# Reading a nanobody interface on MraZ

An arginine on one strand of the target, the transcriptional regulator MraZ from Paracoccaceae, stood out for its setting: a long, positively charged side chain following closely on two aspartates in the sequence.

Target sequence: MHFSGTITQRVDGKGRVSIPADFRAVLAEGDPAYDPDTKRLRMRVVYGDPSRKCLEIYTISAFDKILKRVATLPEGSDEREILELFLVSGSEVVEVDADGRTILAQRLRDHMGLPRDGGEAVCAGALDLFRMWTPEEFEAERQRKMAAVKARMAGGGNILKLLPPNPEG

Starting nanobody (VHH) sequence: ELQLVESGGGLVQAGGSLTVSCAASGDISRYETVGWSRQAPGKERELVAEIDDDGFTFYADTVKGRFTISRDNAKNTLYLQMNSLKPEDTAMYYCAASSDWRIRAAEHWGQGTQVTVSG

In silico complex, binder last:
């Protein structure tokens, strides 16, 4: 299963938020320790890149695959140290309770720019991860991508043209 | 010791409305979260609605848009307004007060009031 769609959730001043039910189904599928009797879930939340104004949230299994690839890079290489700093050190495991709720730590709320007394979080699916944005930052990102599309598609056409050609035809 | 007493349950036809109340023996405003759970025969207790000390509300998906939780701190009373009732809403409804952010781990529970939805 993949994260898809966009769902807006309320985050209160104490950081409480519900994770969308369809996204919890994907988290459960990607959690090797998931027990359907307790319905407790884990998710990996990445907050380490200050240039990104969203949280990037992976299933445990999807993030473990990324970690294995990082571990194949030579120790001390620039690429490995960058990924260690921004992705490995800049992430944490967060639990989601049986009712589908969690608490976003202050560090996470600060990273995405949530107001101190709470606000809205736009949860946007992106295949192996979903992103959590403030509505303002989500719209800004959407507008930036639309400008890039217009520049690349000046002759018009379907955005599916961004895909490489289908090898089977 | 805080005691919680539910009232207002009864028999109602599908599509109808009902309000259940929970009277507390003490100050409910000192608890982080108060709310309602329900248990139908042969099923596990499930969360219905919560309201925290800042007035933030949470509703289970099965009742969202139909039920409204509210509280009157001056009267130490919690309310659940139930609209557009369905036979699936038939259950014993329990009031809870919790020092935790969720009523799942509440230290105080009422004895329950039965709501039965026919049709």
């Amino acid at each position: 299963m993949h994260f898809s769609g966009t769902i807006t959730q309320r985050v209160d001043g104490k950081g409480r938020v519900s994770i969308p039910a369809d996204f919890r189904a994907v988290l459960a599928e990607g959690d090797p320790a998931y027990d359907p009797d307790t319905k407790r879930l884990r998710m990996r939340v990445v907050y380490g890149d200050p240039s990104r104004k969203c949280l990037e949230i992976y299933t445990i299994s999807a993030f473990d695959k990324i970690l294995k690839r990082v571990a194949t890079l030579p120790e001390g290489s620039d690429e490995r140290e960058i990924l260690e700093l921004f992705l490995v050190s800049g992430s944490e495991v967060v639990e989601v309770d049986a009712d589908g709720r969690t608490i976003l730590a202050q560090r996470l709320r600060d990273h995405m720019g949530l107001p101190r007394d709470g606000g809205e979080a736009v949860c946007a699916g992106a295949l192996d991860l979903f992103r959590m944005w403030t509505p303002e930052e989500f719209e800004a990102e959407r507008q930036r991508k639309m400008a890039a599309v217009k520049a690349r598609m000046a002759g018009g056409g379907n955005i599916l043209k961004l895909l490489p050609p289908n090898p089977e035809g | 010791e805080l005691q919680l007493v539910e009232s207002g349950g009864g028999l109602v036809q599908a599509g109808g409305s009902l309000t259940v109340s929970c009277a507390a023996s003490g100050d409910i405003s000192r608890y982080e979260t108060v709310g309602w759970s329900r248990q139908a025969p042969g099923k596990e207790r499930e969360l219905v609605a919560e309201i925290d000390d800042d007035g933030f509300t949470f509703y289970a998906d099965t009742v969202k848009g139909r039920f409204t939780i509210s509280r009157d701190n001056a009267k130490n009373t919690l309310y659940l307004q139930m609209n557009s009732l369905k036979p699936e809403d038939t259950a014993m409804y329990y009031c809870a007060a919790s020092s935790d952010w969720r009523i799942r781990a509440a230290e105080h529970w009422g004895q329950g009031t039965q709501v039965t939805v026919s049709g």

That arginine was target Arg101. The site also included the basic Arg10, Lys14, Arg16, Arg24 and Arg40 and the acidic Asp12, Asp97 and Asp99. Numbering ran sequentially along each chain, not by an antibody scheme. All structures here were computed, so every effect on binding is a prediction, not a measurement. Each variant was built on and compared with the template, the best design up to that point. The first template was the starting nanobody, which could not be placed reliably on the target.

Variant 1. R104F, in the binder's CDR3, was predicted to be deleterious. The substitution exchanged a positive charge for an aromatic ring, but neither version had a dependable binding mode, so there were no contacts to explain the decline. The starting design remained the template.

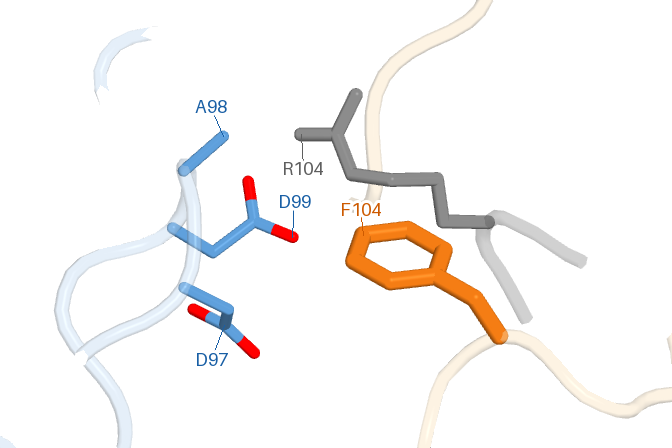
Binder R104F is shown near target Asp97, Ala98 and Asp99, with the old side chain gray, the new one orange and target residues blue. Here and below, any dashes link polar atoms that lie close in one sampled model; the text counts only contacts that most of the models share.

Variant 2. D52A+R104E was predicted to be strongly beneficial and became the template. The binder now took a defined position, in which its CDR3 Glu104 formed a salt bridge with target Arg101 and its CDR2 Ala52 just grazed target Arg16. Reversing the charge at 104 may have turned repulsion into attraction, while alanine may have fitted more easily than aspartate beside the arginine. The substitutions arrived together, so neither could take the credit alone.

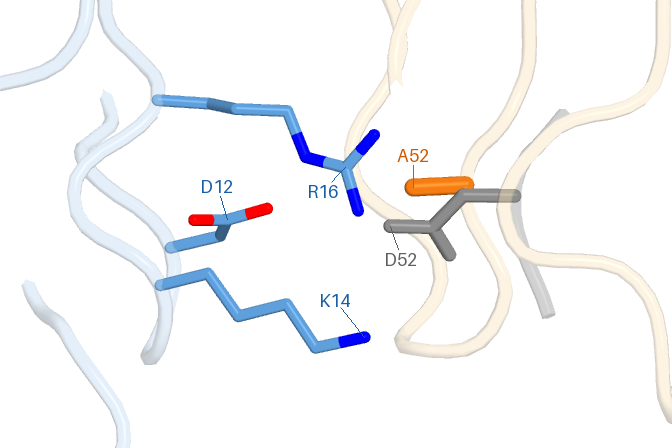
Binder D52A is shown with target Asp12, Lys14 and Arg16.

Variant 3. For F56Y+R102E, the predicted effect was strongly deleterious. In the template, binder Phe56 in CDR2 lay against target Arg10, Asp12 and Arg16. Binder Arg102 in CDR3 paired with target Asp97 and rested on target Arg101 despite their shared charge. The variant had no reliable placement. A glutamate facing target Asp97 could have been repelled, but this comparison could not separate that from the added hydroxyl at 56.

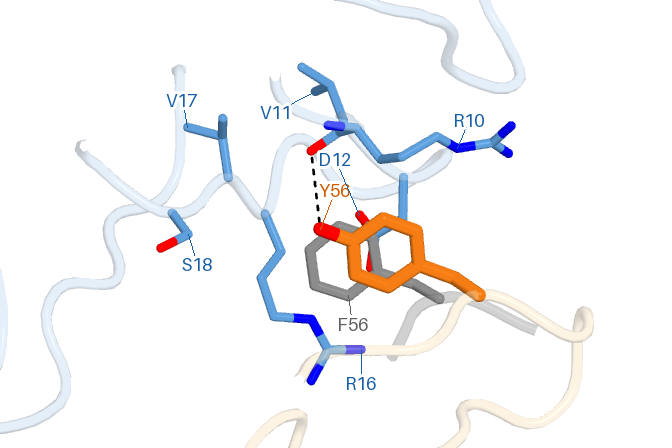
Binder F56Y appears beside target residues including Arg10, Asp12 and Arg16.

Variant 4. E50S+D53L, both in CDR2, was predicted to be strongly deleterious. Binder Glu50 had leaned on target Arg101 and formed a salt bridge with it, while binder Asp53 had paired with target Lys14. Neither serine nor leucine could supply a negative charge, and the binding mode became uncertain. Losing these pairings was a plausible cause, although their separate weights were unknown.

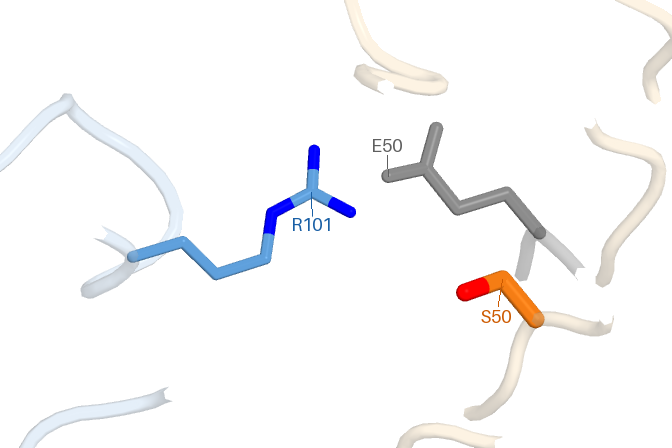
Binder E50S is drawn with target Arg101.

Variant 5. The pair F56D+R102K was predicted to be deleterious. Binder Asp56 replaced the ring's packing with a salt bridge to target Arg10, but sat near the like-charged target Asp12. Binder Lys102 kept the bridge to target Asp97, lost the packing against target Arg101 and lay close to target Arg40. Elsewhere, binder Asp54 gained a bridge to target Arg16, while binder Glu32, Asp54 and Phe58 each lost some packing. The new ion pairs apparently did not repay those losses.

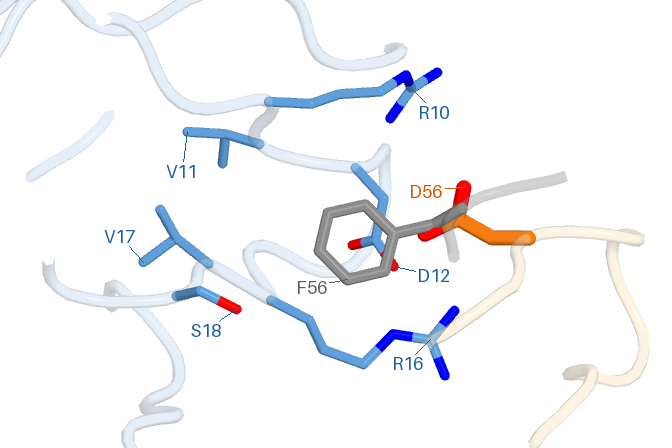
Binder F56D is shown with target Arg10, Asp12, Arg16 and their neighbors.

Variant 6. F58Y+E104D was predicted to be strongly deleterious. Binder Phe58 in CDR2 had nestled against target Ser18, Asp99, Gly100 and Arg101, and binder Glu104 had bridged to that same arginine. The variant no longer docked convincingly. The extra hydroxyl may have crowded the ring's seat, or the shorter acid may have fallen short of its partner.

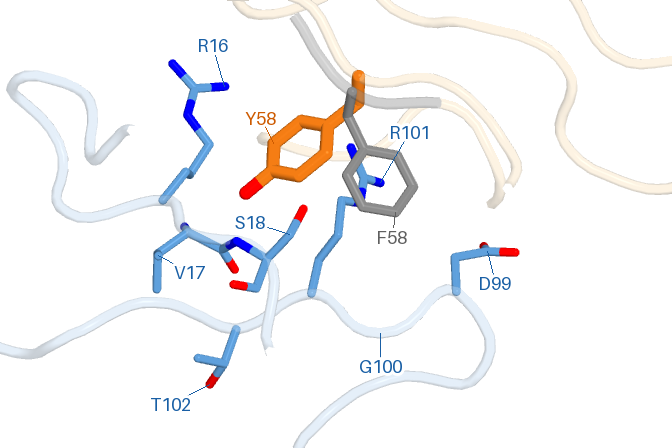
Binder F58Y appears among target residues including Ser18, Asp99, Gly100 and Arg101.

Variant 7. On its own, F56Y was predicted to be beneficial, and it was carried forward. Binder Tyr56 kept the ring's contacts with target Arg10, Asp12 and Arg16, and binder Ala52 now settled against target Arg16. A ring with a polar edge probably suited this charged patch. Variant 3 differed from this design only by R102E, which identified that substitution as the damaging one in the earlier pair.

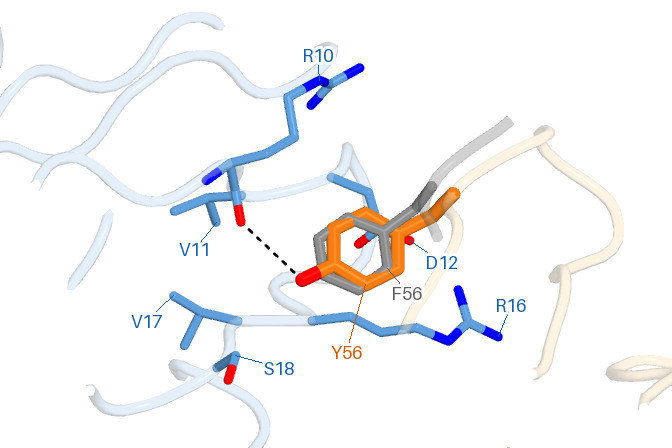
Binder F56Y is drawn with target Arg10 to Asp12 and Arg16 to Ser18.

Variant 8. The prediction for Y56D+F58W was strongly deleterious. Binder Tyr56 had covered target Arg10, Asp12 and Arg16, and binder Phe58 had covered target Ser18, Asp99 and Arg101. With one ring removed and the other enlarged, no trustworthy arrangement emerged. Lost packing, crowding or both could have been responsible.

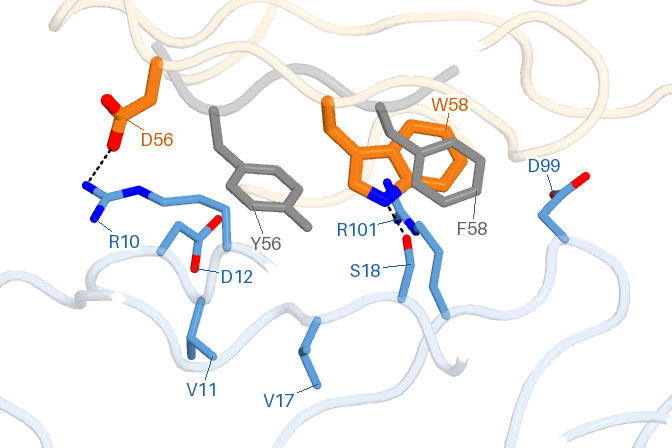
Binder Y56D+F58W is shown with target residues including Arg10, Asp12, Ser18, Asp99 and Arg101.

Variant 9. Y56D alone was predicted to be strongly deleterious. Replacing the ring that lay across target Arg10, Asp12 and Arg16 was enough to leave the binder without a settled position. Aspartate offered less packing surface and probably met repulsion from target Asp12. It had also accompanied a decline in variant 5, although that design, which carried binder Lys102, still docked.

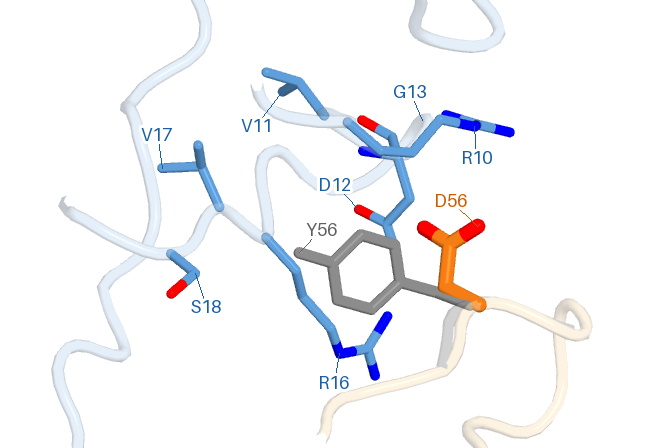
Binder Y56D, with the variant overlaid on the earlier design's pose, is shown near target Arg10, Asp12 and Arg16.

Variant 10. T57E+A105D was predicted to be beneficial, and both substitutions entered the template. Neither binder position, 57 in CDR2 or 105 in CDR3, made a persistent target contact before or after, so direct contacts did not explain the gain. Added negative charge may have favored the arginine-rich site from a distance.

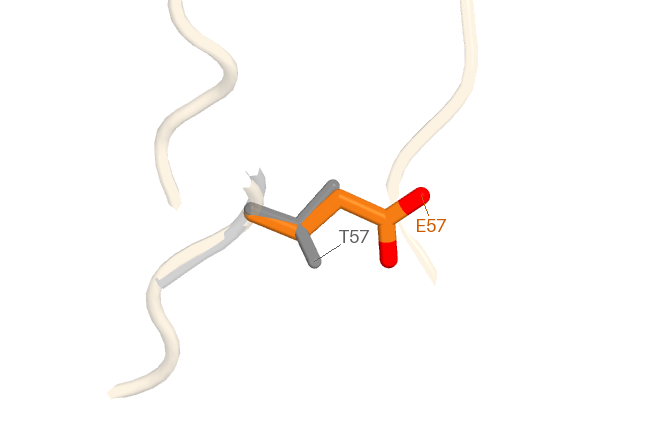
Binder T57E is shown with no target residue close enough to be drawn.

Variant 11. Together, R102M+E104D were predicted to be strongly deleterious. Binder Arg102 had bridged to target Asp97, and binder Glu104 to target Arg101, each despite like charges nearby. Methionine could not form the first bridge, aspartate may have been too short for the second, and the variant could not be positioned with confidence. As in variant 6, E104D came with a partner, so its own cost stayed unresolved.

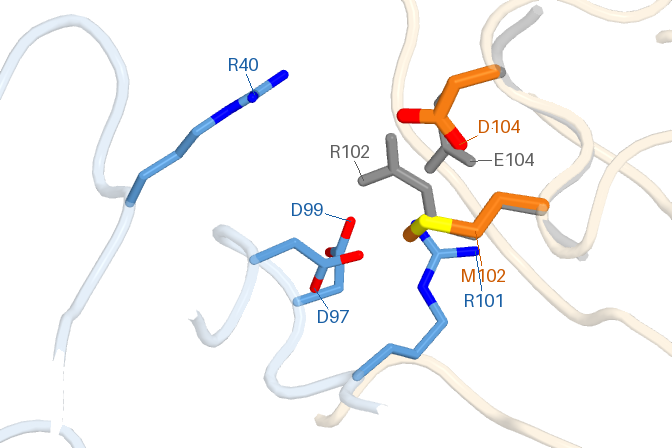
Binder R102M+E104D, overlaid on the earlier design's pose, appears with target Arg40, Asp97, Asp99 and Arg101.

Variant 12. E32L, in CDR1, was predicted to be strongly deleterious. Binder Glu32 had formed salt bridges with target Lys14 and Arg16, whereas the leucine variant had no clear binding mode. Leucine was broadly similar in size but uncharged, which suggested that this basic patch needed the carboxylate.

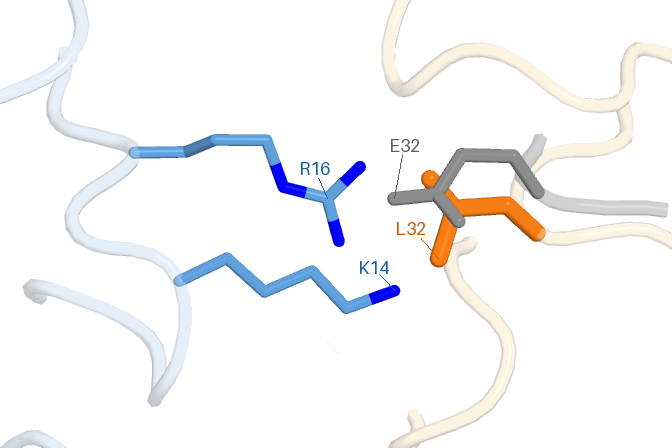
Binder E32L is drawn with target Lys14 and Arg16.

Variant 13. With Y56D+I103L, the predicted effect was strongly deleterious. In this template, binder Tyr56 hydrogen-bonded to the backbone of target Arg10 in addition to its packing, while binder Ile103 in CDR3 only brushed target Arg101. The variant lacked a credible placement. Given variant 9, losing the tyrosine was probably sufficient, and little could be learned about I103L.

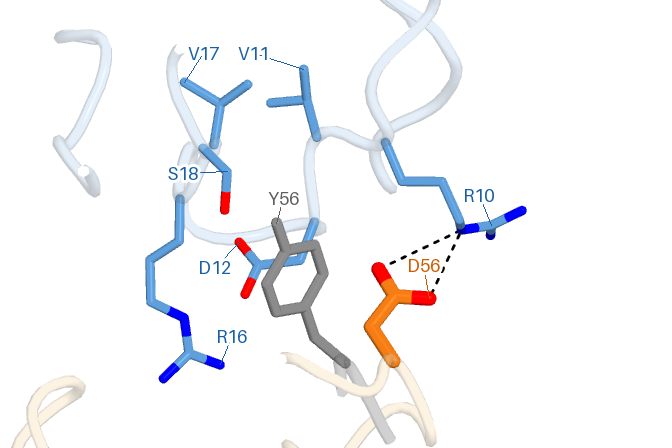
Binder Y56D appears beside target residues including Arg10, Asp12 and Arg16.

Variant 14. W101L, in CDR3, was predicted to be deleterious. Binder Trp101 had lain along target Arg101, Thr102 and Ile103. The leucine still touched target Ile103 but otherwise met target Lys14 and Arg16, with a backbone hydrogen bond to the latter. Binder Thr33 also gained a hydrogen bond to target Arg16, but binder Ala52 lost its packing there and binder Tyr56 lost its bond to the target backbone. The smaller side chain apparently could not replace the indole's broad coverage of the strand.

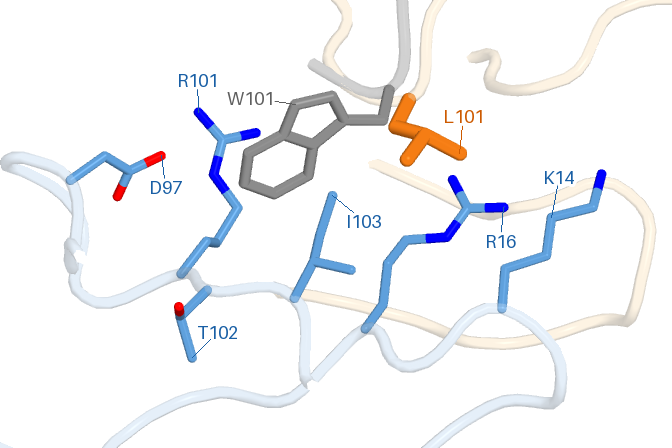
Binder W101L is shown with target Lys14, Arg16, Asp97, Arg101, Thr102 and Ile103.

Variant 15. D54Y+W101Q was predicted to be strongly deleterious. Binder Asp54 in CDR2 had rested against the like-charged target Asp12, and binder Trp101 against target Arg101 to Ile103. The variant docked differently: its Tyr54 hydrogen-bonded to target Asp110 and the backbone of target Gln106 and Arg107, and its Gln101 only skimmed target Lys14 and Gln106. The new contacts thus belonged to another, less favored arrangement, for which neither substitution could be blamed separately.

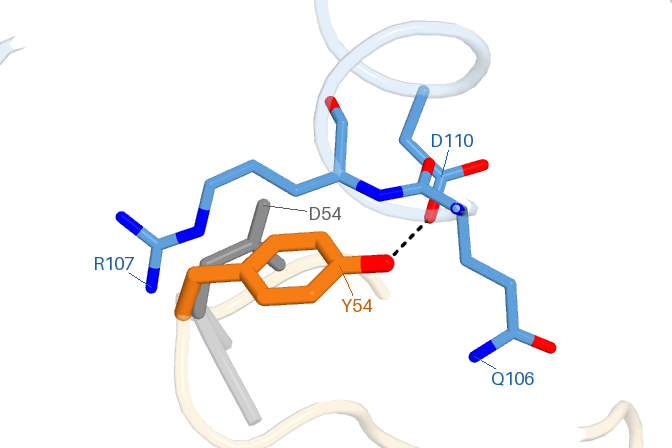
Binder D54Y is shown with target Gln106, Arg107 and Asp110, with the old binder overlaid on the new pose.

The best design overall was variant 10, which carried D52A+F56Y+T57E+R104E+A105D. Together these substitutions were predicted to be strongly beneficial relative to the start, and the interface was modeled with confidence.

Final sequence: ELQLVESGGGLVQAGGSLTVSCAASGDISRYETVGWSRQAPGKERELVAEIADDGYEFYADTVKGRFTISRDNAKNTLYLQMNSLKPEDTAMYYCAASSDWRIEDAEHWGQGTQVTVSG

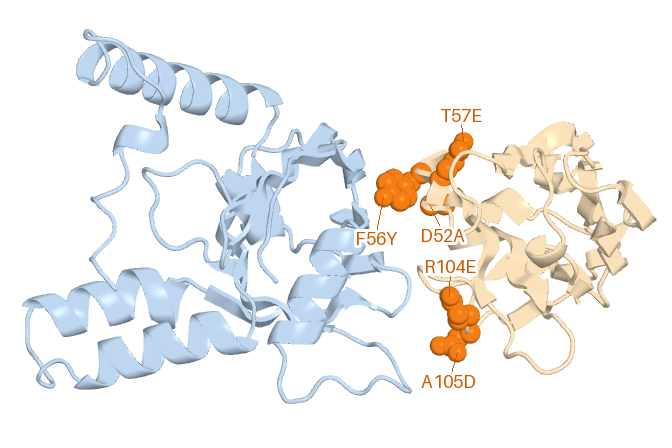
The whole final complex is shown with the target pale blue, the binder pale orange and side chains that differ from the start as orange spheres.

The predictions favored a binder that met the target's basic residues with well-placed acids. Binder Glu50 and Glu104 paired with target Arg101, binder Glu32 with target Lys14 and Arg16, and binder Asp53 with target Lys14. Position 102 ran the other way, with a binder arginine facing target Asp97. In the framework, binder Asp61 paired with target Arg24 and binder Leu47 touched target Asp99, though neither was varied.

They also favored broad aromatic side chains among those charges: binder Tyr56 across target Arg10, Asp12 and Arg16, and binder Phe58 and Trp101 around target Arg101. A small alanine at binder position 52 and outlying acids at 57 and 105 accompanied gains, but only in paired substitutions.

The clearest things to avoid in the binder were aspartate at 56, leucine at 32 or 101, and glutamate at 102. Enlarging the ring at 58, shortening the acid at 104 and removing the acids at 50 and 53 were disfavored only in combinations. Added negative charge was therefore no general remedy: the models preferred designs that also kept the aromatic contacts and the positive partner for target Asp97.